# Shaping a minibinder for an NlpC/P60 protein

The target is an NlpC/P60 domain-containing protein, and the sequence here may be just one domain of it. The site of interest consists largely of loops, with some helix and strand, and mixes aromatic, nonpolar and charged side chains.

Target sequence: MKKLESGREAKATAQRKIEKRIAEAEKLESALAKDEKERLARLERQAADAAQASWLGSGILDDIRGEATRQGGKAVAYATAQIGKPYQWGAEGPKTYDCSGLTSQAWISAGRGIPRTSQEQWKRLKHVAVEDMRPGDLVIYFDDASHVGMYVGDGTIVHAPRPGRTVTLAGAGSMPILGVVRPDA

Starting minibinder, 64 residues: MDRKEEFANMFKKYIFDAKELVTAVEQMVDNGFSDDDLEELEEYVSEDKRKFYRRYVKEYKKKR

Structure prediction before any mutation:
Amino acid sequence: MKKLESGREAKATAQRKIEKRIAEAEKLESALAKDEKERLARLERQAADAAQASWLGSGILDDIRGEATRQGGKAVAYATAQIGKPYQWGAEGPKTYDCSGLTSQAWISAGRGIPRTSQEQWKRLKHVAVEDMRPGDLVIYFDDASHVGMYVGDGTIVHAPRPGRTVTLAGAGSMPILGVVRPDA
Amino acid sequence: MDRKEEFANMFKKYIFDAKELVTAVEQMVDNGFSDDDLEELEEYVSEDKRKFYRRYVKEYKKKR
């Protein structure tokens, strides 16, 4: 019996036990486990994908038919050109951005100044219904208006997500929408 | 919203992996967050990464 476990059962059972102990030890001692990093990222992606799928399943995207203005098109072009640049808290370009630094700088490049913070963008810009949004409009997220992305069409935003990430595309419904605001109303 | 509250909200709303947490700590320290603020923010970091957070804050401050 002991010899069977050292040979064949150890290969199947010990591998699973060893991997679990390593993951558990890294979780308790240090958050450097590669497998745990991938697991946590997968959980977040799954939640974002489920939120986007639910948002799309409402049919709302079929109602969103607005076209960019010339200014809005310029803002979208600017923001999209920043894809891949690092998130940095407090930054407004040209090398790094935070969420509202990206949107404010994009609109400045299009010839229109908007408030620097996402909360002030939510508070001061014209509110529009989600079904009326068009590329260049800003989608404000969470009940505290703590995050913002720019709508680029087809149910998609560009945004600077958070430290350790880069400017990227995401589903417009992938985070809880507070509302939509329009800089060039 | 003040900068401490902004980072607390990010830690509450997202699961930070190790790279993201390292980057967040570096950005907070580089922007002059106080030792008290950094210590207070620990409670919003996921429980499994709090020990790592404490160690990295100390190590990164030494490099400055």

Every effect reported here rests on a model's assessment of a predicted structure, so both structures and outcomes are computed rather than measured. Each design makes one edit to the binder that is the running best. At first this is the starting sequence, which the model cannot place on the target with confidence.

## The binder's first two helices and the loop between them

Design 1 enters with E to R at position 20, and relative to the running best, predicted binding deteriorates. The edit reverses a charge on helix 2. Neither version has a reliable placement, so no particular contact can be blamed, and E20 stays.

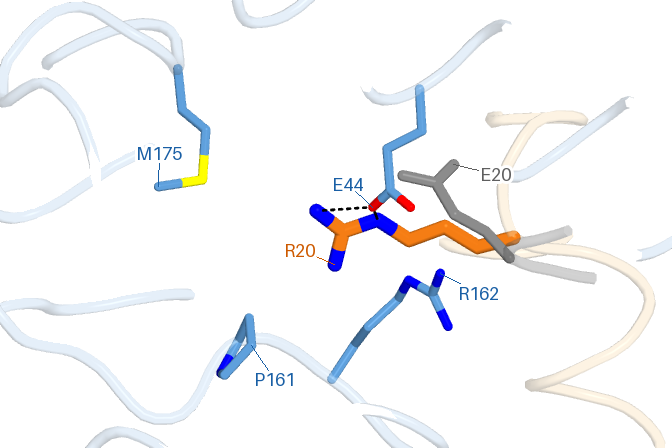
E to R at position 20, with the old binder overlaid on the new pose, showing the old side chain in gray, the new one in orange and target E44, P161, R162 and M175 in blue. Throughout, dashed lines are the polar contacts of just the one model drawn; the discussion ignores those that don't recur across predictions.

What Y to Q at position 14 produces in design 2 is weaker predicted binding. An aromatic ring in the binder's loop gives way to a flexible, polar amide. Losing the ring's broad surface may matter, though both poses are too uncertain to show it.

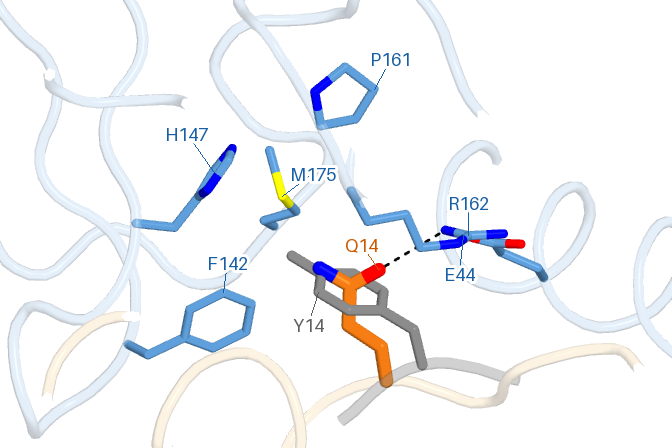
Y to Q at position 14, with target E44, F142, H147, P161, R162 and M175.

If R to G at position 3 goes ahead, as in design 3, the running best is expected to remain the better binder. Glycine removes the side chain and tends to loosen helices, so helix 1 may suffer. There are no dependable contacts to check this against.

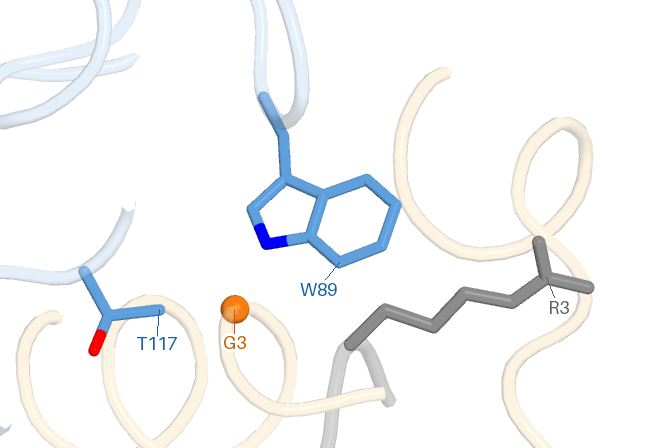
R to G at position 3, with target W89 and T117.

Design 4 tries E to V at position 20, which basically pushes predicted binding downward. Valine removes the charge, and its branched shape suits a helix less well. Either could contribute, but the binder's placement remains unresolved.

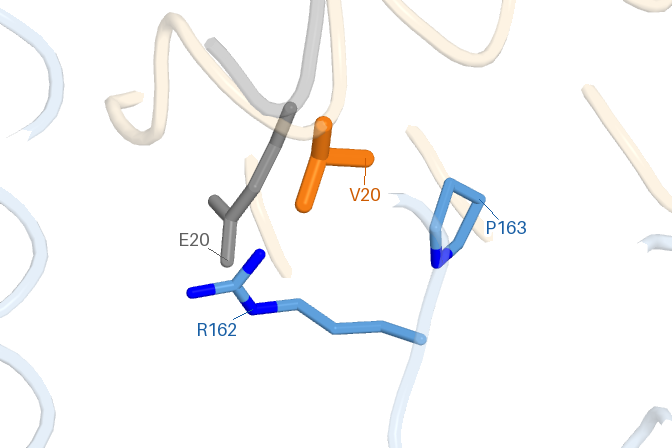
E to V at position 20, with target R162 and P163 and the old binder overlaid on the new pose.

Per the model, binding after Y to I at position 14, design 5, moves downward. Isoleucine is hydrophobic where glutamine is polar, yet both fall short of tyrosine. This hints at a preference for a ring, although no trustworthy pose supports the inference.

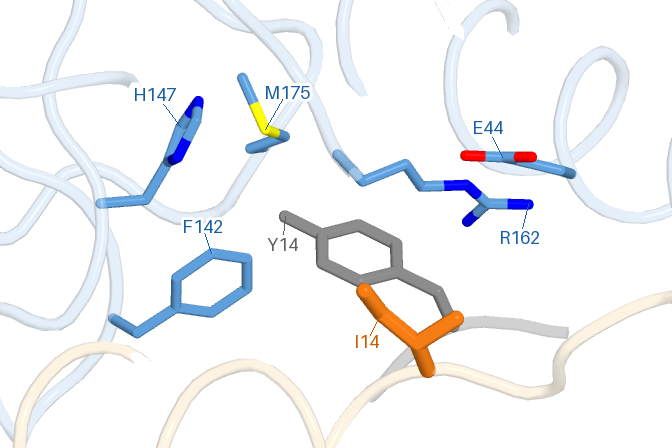
Y to I at position 14, with target E44, F142, H147, R162 and M175.

Design 6 brings E to Y at position 20, and predicted binding deteriorates, again without a settled pose. Positive, aliphatic and aromatic replacements all trail glutamate, which suggests that its negative charge is useful.

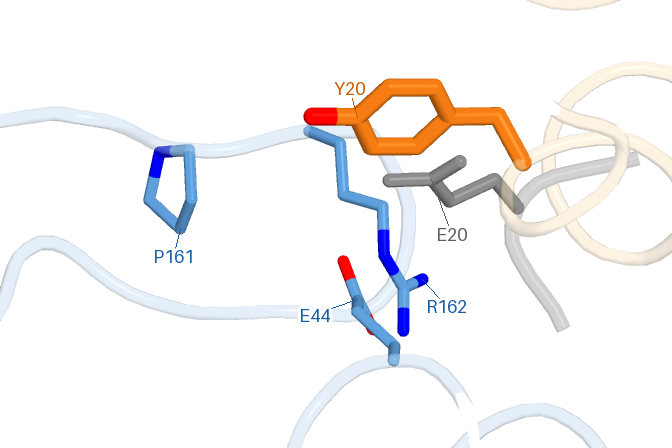
E to Y at position 20, with target E44, P161 and R162 and the old binder overlaid on the new pose.

## In and near the binder's fourth helix

What D to Y at position 48 produces in design 7 is weaker modelled binding. A small acidic loop residue becomes a bulky aromatic one. Aspartate often stabilizes turns, but with neither version confidently placed, contacts cannot explain the loss. The starting sequence is still the running best.

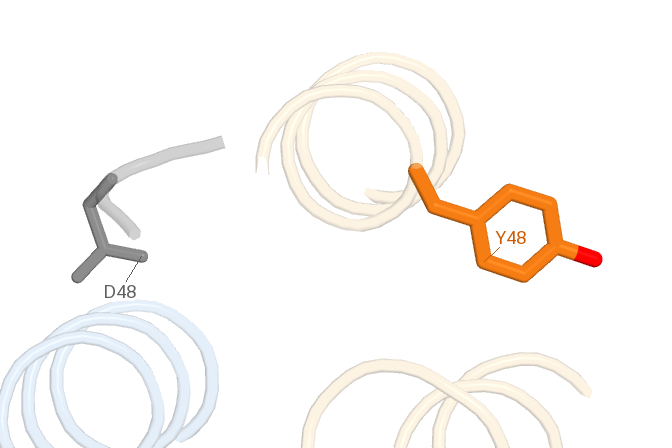
D to Y at position 48, with the old binder overlaid on the new pose and no target residue near enough to draw.

If F to L at position 52 goes ahead, as in design 8, the running best is predicted to be outperformed by a wide margin. The binder now has a defined placement, yet its L52, on helix 4, makes no consistent contact with the target.

The benefit is therefore probably indirect. Perhaps the smaller leucine lets the helices settle together and present a better binding face. Design 8 becomes the running best, and L52 is carried forward.

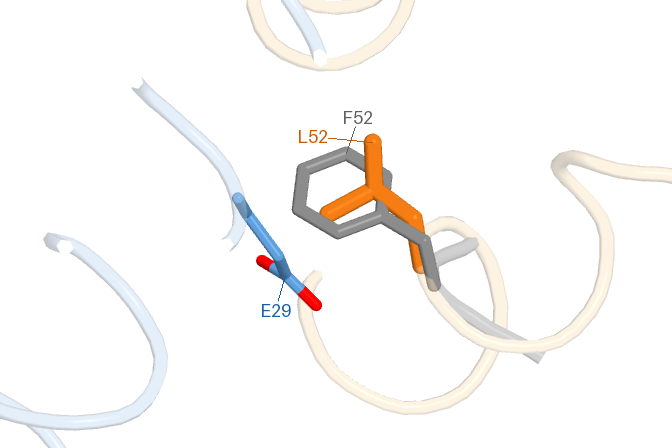
F to L at position 52, with target E29 and the old binder overlaid on the new pose.

## Around target W89 and P163

Basically, A to E at position 24, design 9, pushes predicted binding sharply downward. In the running best, the binder's A24 on helix 2 rests against target P163, and with glutamate the model loses confidence in the placement. A methyl group suits a close approach to proline's nonpolar ring, whereas a longer, charged side chain probably lacks both room and water there.

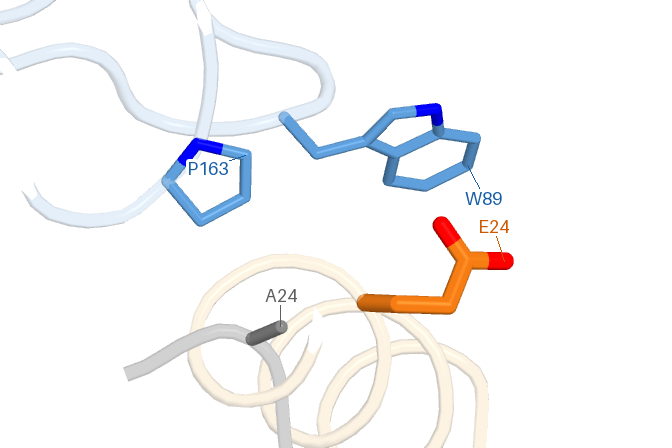
A to E at position 24, with target W89 and P163 and the variant overlaid on the earlier design's pose.

Per the model, E to I at position 6 moves binding downward in design 10. The binder's E6, on helix 1, forms a hydrogen bond with target W89, while isoleucine only lies against it. Tryptophan offers a hydrogen-bond donor as well as a greasy surface, and from this position the polar interaction appears to be worth more.

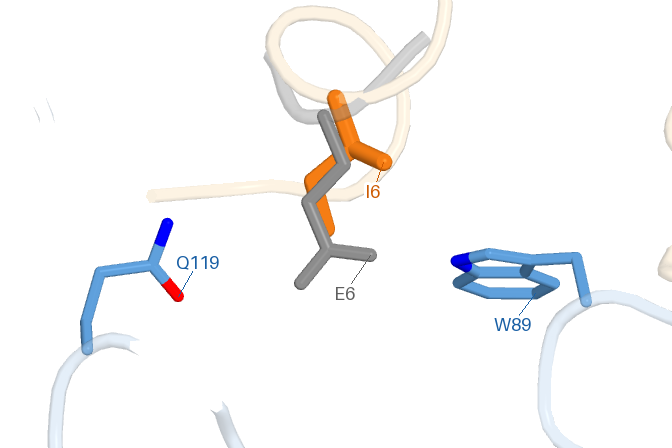
E to I at position 6, with target W89 and Q119.

Design 11 enters with F to Y at position 7, and predicted binding deteriorates greatly. The binder's F7 presses against target W89, but the tyrosine version has no reliable pose. The only addition is a hydroxyl, which may crowd its neighbours or become buried without a hydrogen-bond partner.

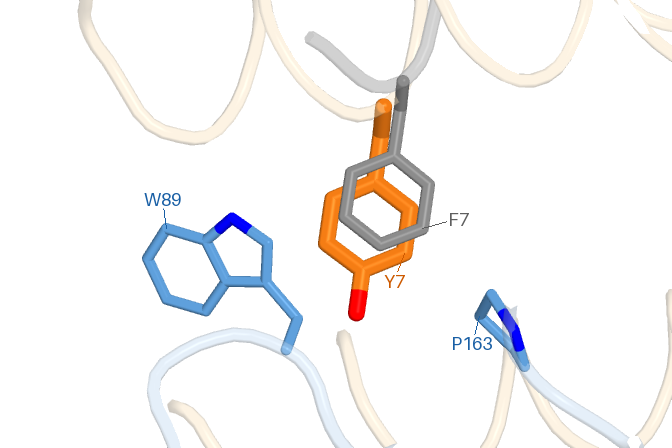
F to Y at position 7, with target W89 and P163.

What F to W at position 33 produces in design 12 is much weaker predicted binding. The binder's loop residue F33 only grazes target W89, and with tryptophan the placement becomes uncertain. So light a contact hardly explains the loss, and the larger ring may instead disturb the binder's own packing. Design 8 remains the running best.

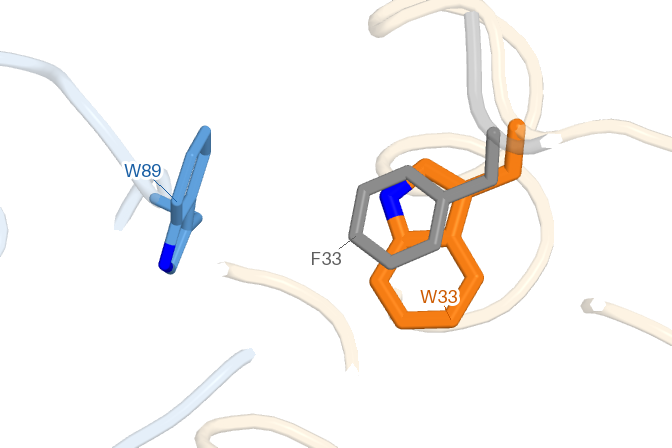
F to W at position 33, with target W89.

## Around target F142 and D144

If Y to F at position 14 goes ahead, as in design 13, the model expects the running best to be outperformed. The binder's Y14 leans on target R162. Phenylalanine keeps that contact and adds packing with target F142 and M175.

Removing the hydroxyl plausibly lets the ring settle among these nonpolar side chains. Together with the glutamine and isoleucine results on the starting sequence, this suggests that the position prefers something both aromatic and nonpolar. F14 joins L52 in the running best.

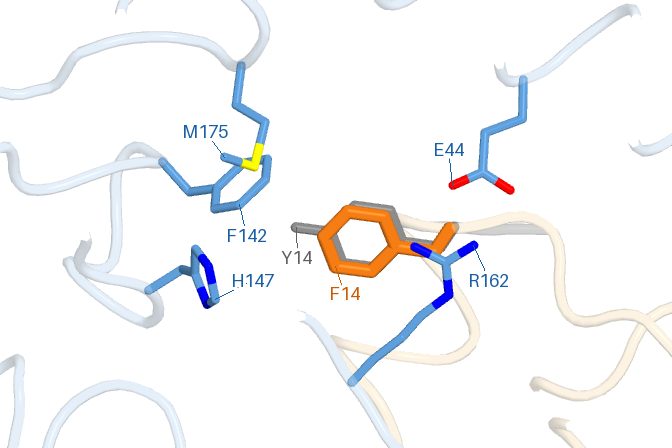
Y to F at position 14, with target E44, F142, H147, R162 and M175.

Design 14 tries K to H at position 13, which pushes predicted binding strongly upward. The binder's K13, on helix 1, touches target F142, forms a salt bridge with target D144 and hydrogen-bonds to target S146. Histidine still meets F142 and makes a hydrogen bond to D144, giving up the salt bridge and the link to S146.

Fit may explain why that trade pays. A compact ring can offer a flat face to F142 and a polar edge to D144, with less flexibility to lose than lysine. H13 is carried forward with F14 and L52.

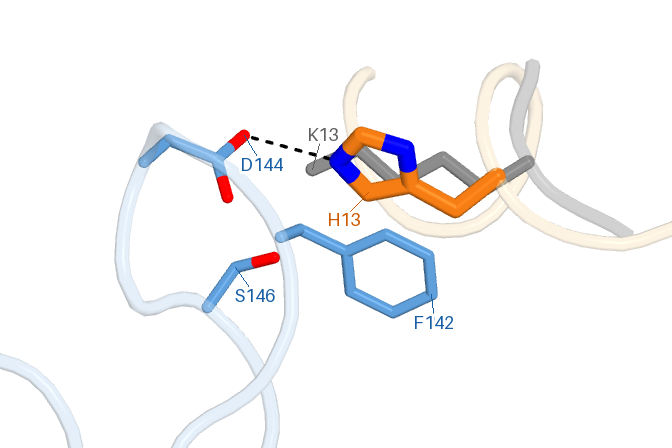
K to H at position 13, with target F142, D144 and S146.

## The target loop from Y87 to W89

Per the model, binding after F to W at position 7, design 15, moves downward. Tryptophan retains phenylalanine's contact with target W89 and also reaches target P163, so touching more of the target is no guarantee of a gain. Since tyrosine also loses here, the space seems best matched to a plain phenyl ring, without extra bulk or polarity. F7 stays.

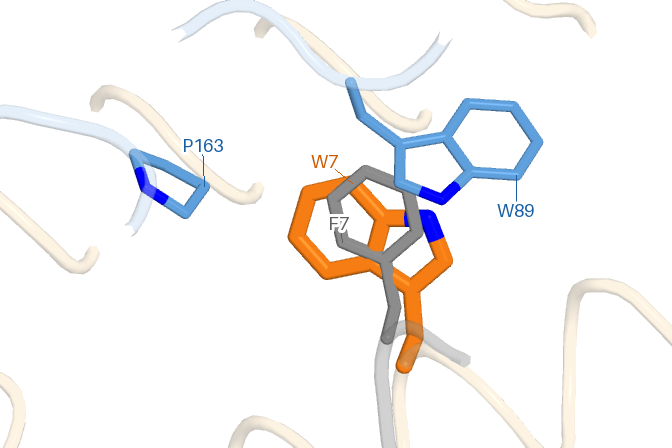
F to W at position 7, with target W89 and P163.

Design 16 brings Q to L at position 27, and relative to the running best, predicted binding deteriorates steeply. The binder's Q27, on helix 2, hydrogen-bonds to the backbone of target Y87 and W89 and nestles against target Q88 and P163. Leucine keeps only the P163 contact.

Elsewhere, binder H13 gains a hydrogen bond to target S146 and binder E20 a salt bridge with target R165, while binder M1 loses touch with target D144. The gains do not compensate. Glutamine's amide probably anchors the helix to the target loop in a way that a hydrocarbon cannot, and Q27 is retained.

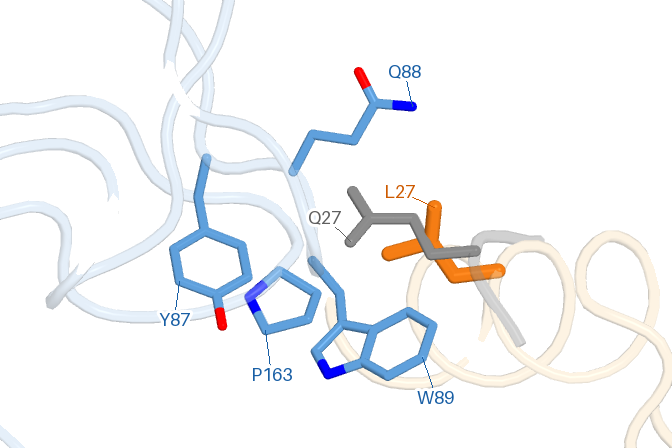
Q to L at position 27, with target Y87, Q88, W89 and P163.

## Between the target helix and R162

What A to I at position 18 produces in design 17 is essentially unaltered predicted binding. The binder's A18 has no persistent target partner. Isoleucine reaches target A33, while binder M1 loses its contact with target D144. These changes may offset each other, or both may matter little. The running best keeps A18.

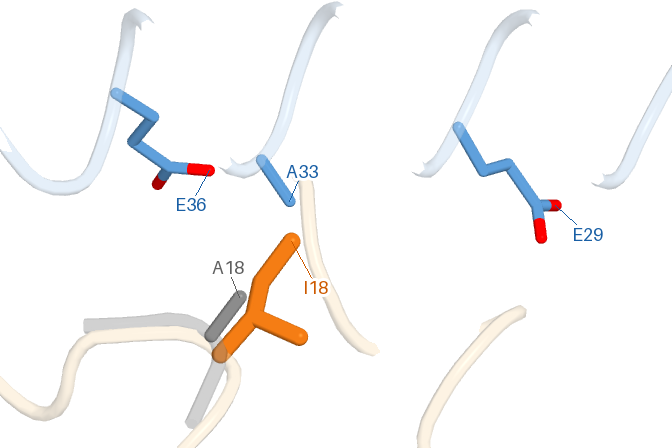
A to I at position 18, with target E29, A33 and E36.

If F to K at position 16 goes ahead, as in design 18, the running best is predicted to be the better binder by far. The binder's loop residue F16 lies against target R162 and P163, and with lysine the model finds no convincing placement. An aromatic face suits both arginine's flat end and proline's ring. Lysine removes that face and may also be repelled by the arginine's positive charge.

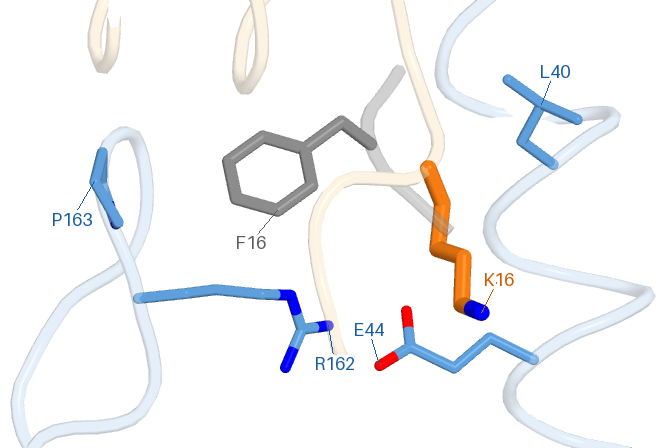
F to K at position 16, with target L40, E44, R162 and P163.

## The whole interface

The overall best is design 14, which carries F to L at position 52, Y to F at position 14 and K to H at position 13. Its predicted binding is far better than that of the starting sequence, and its interface is modelled with confidence.

Final sequence: MDRKEEFANMFKHFIFDAKELVTAVEQMVDNGFSDDDLEELEEYVSEDKRKLYRRYVKEYKKKR

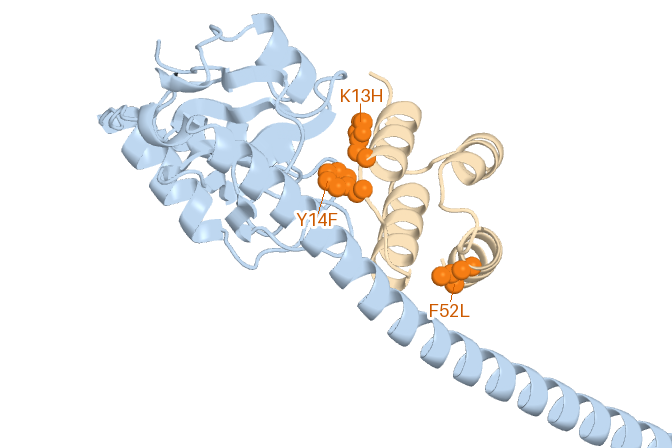
The whole final complex, with the target in pale blue, the binder in pale orange and the side chains that differ from the start as orange spheres.

The predictions favor a binder that covers target W89 and P163 with closely fitted nonpolar groups: phenylalanine at binder position 7 and a small alanine at 24. Binder M10 and T23 also touch P163, although no edit tests them. Alongside this packing, the predictions favor specific hydrogen bonds, from glutamate at 6 to target W89 and especially from glutamine at 27 to the backbone of target Y87 and W89.

Around target F142, D144, R162 and M175, they favor rings: histidine at binder position 13, which can both pack and hydrogen-bond, and phenylalanine at 14 and 16. Glutamate is preferred at 20, and its salt bridge with target R162 in the final complex offers a plausible reason, though the alternatives are tested only on the starting sequence. Leucine at 52 and phenylalanine at 33 seem to help mainly through the binder's own structure, while position 18 accepts alanine or isoleucine.

The predictions argue against putting glutamate at binder position 24 or lysine at 16, enlarging the rings at 7 or 33, and removing the ring at 14. They also disfavor glycine at 3, tyrosine at 48, and trading the polar side chains at 6, 20 or 27 for hydrophobic ones.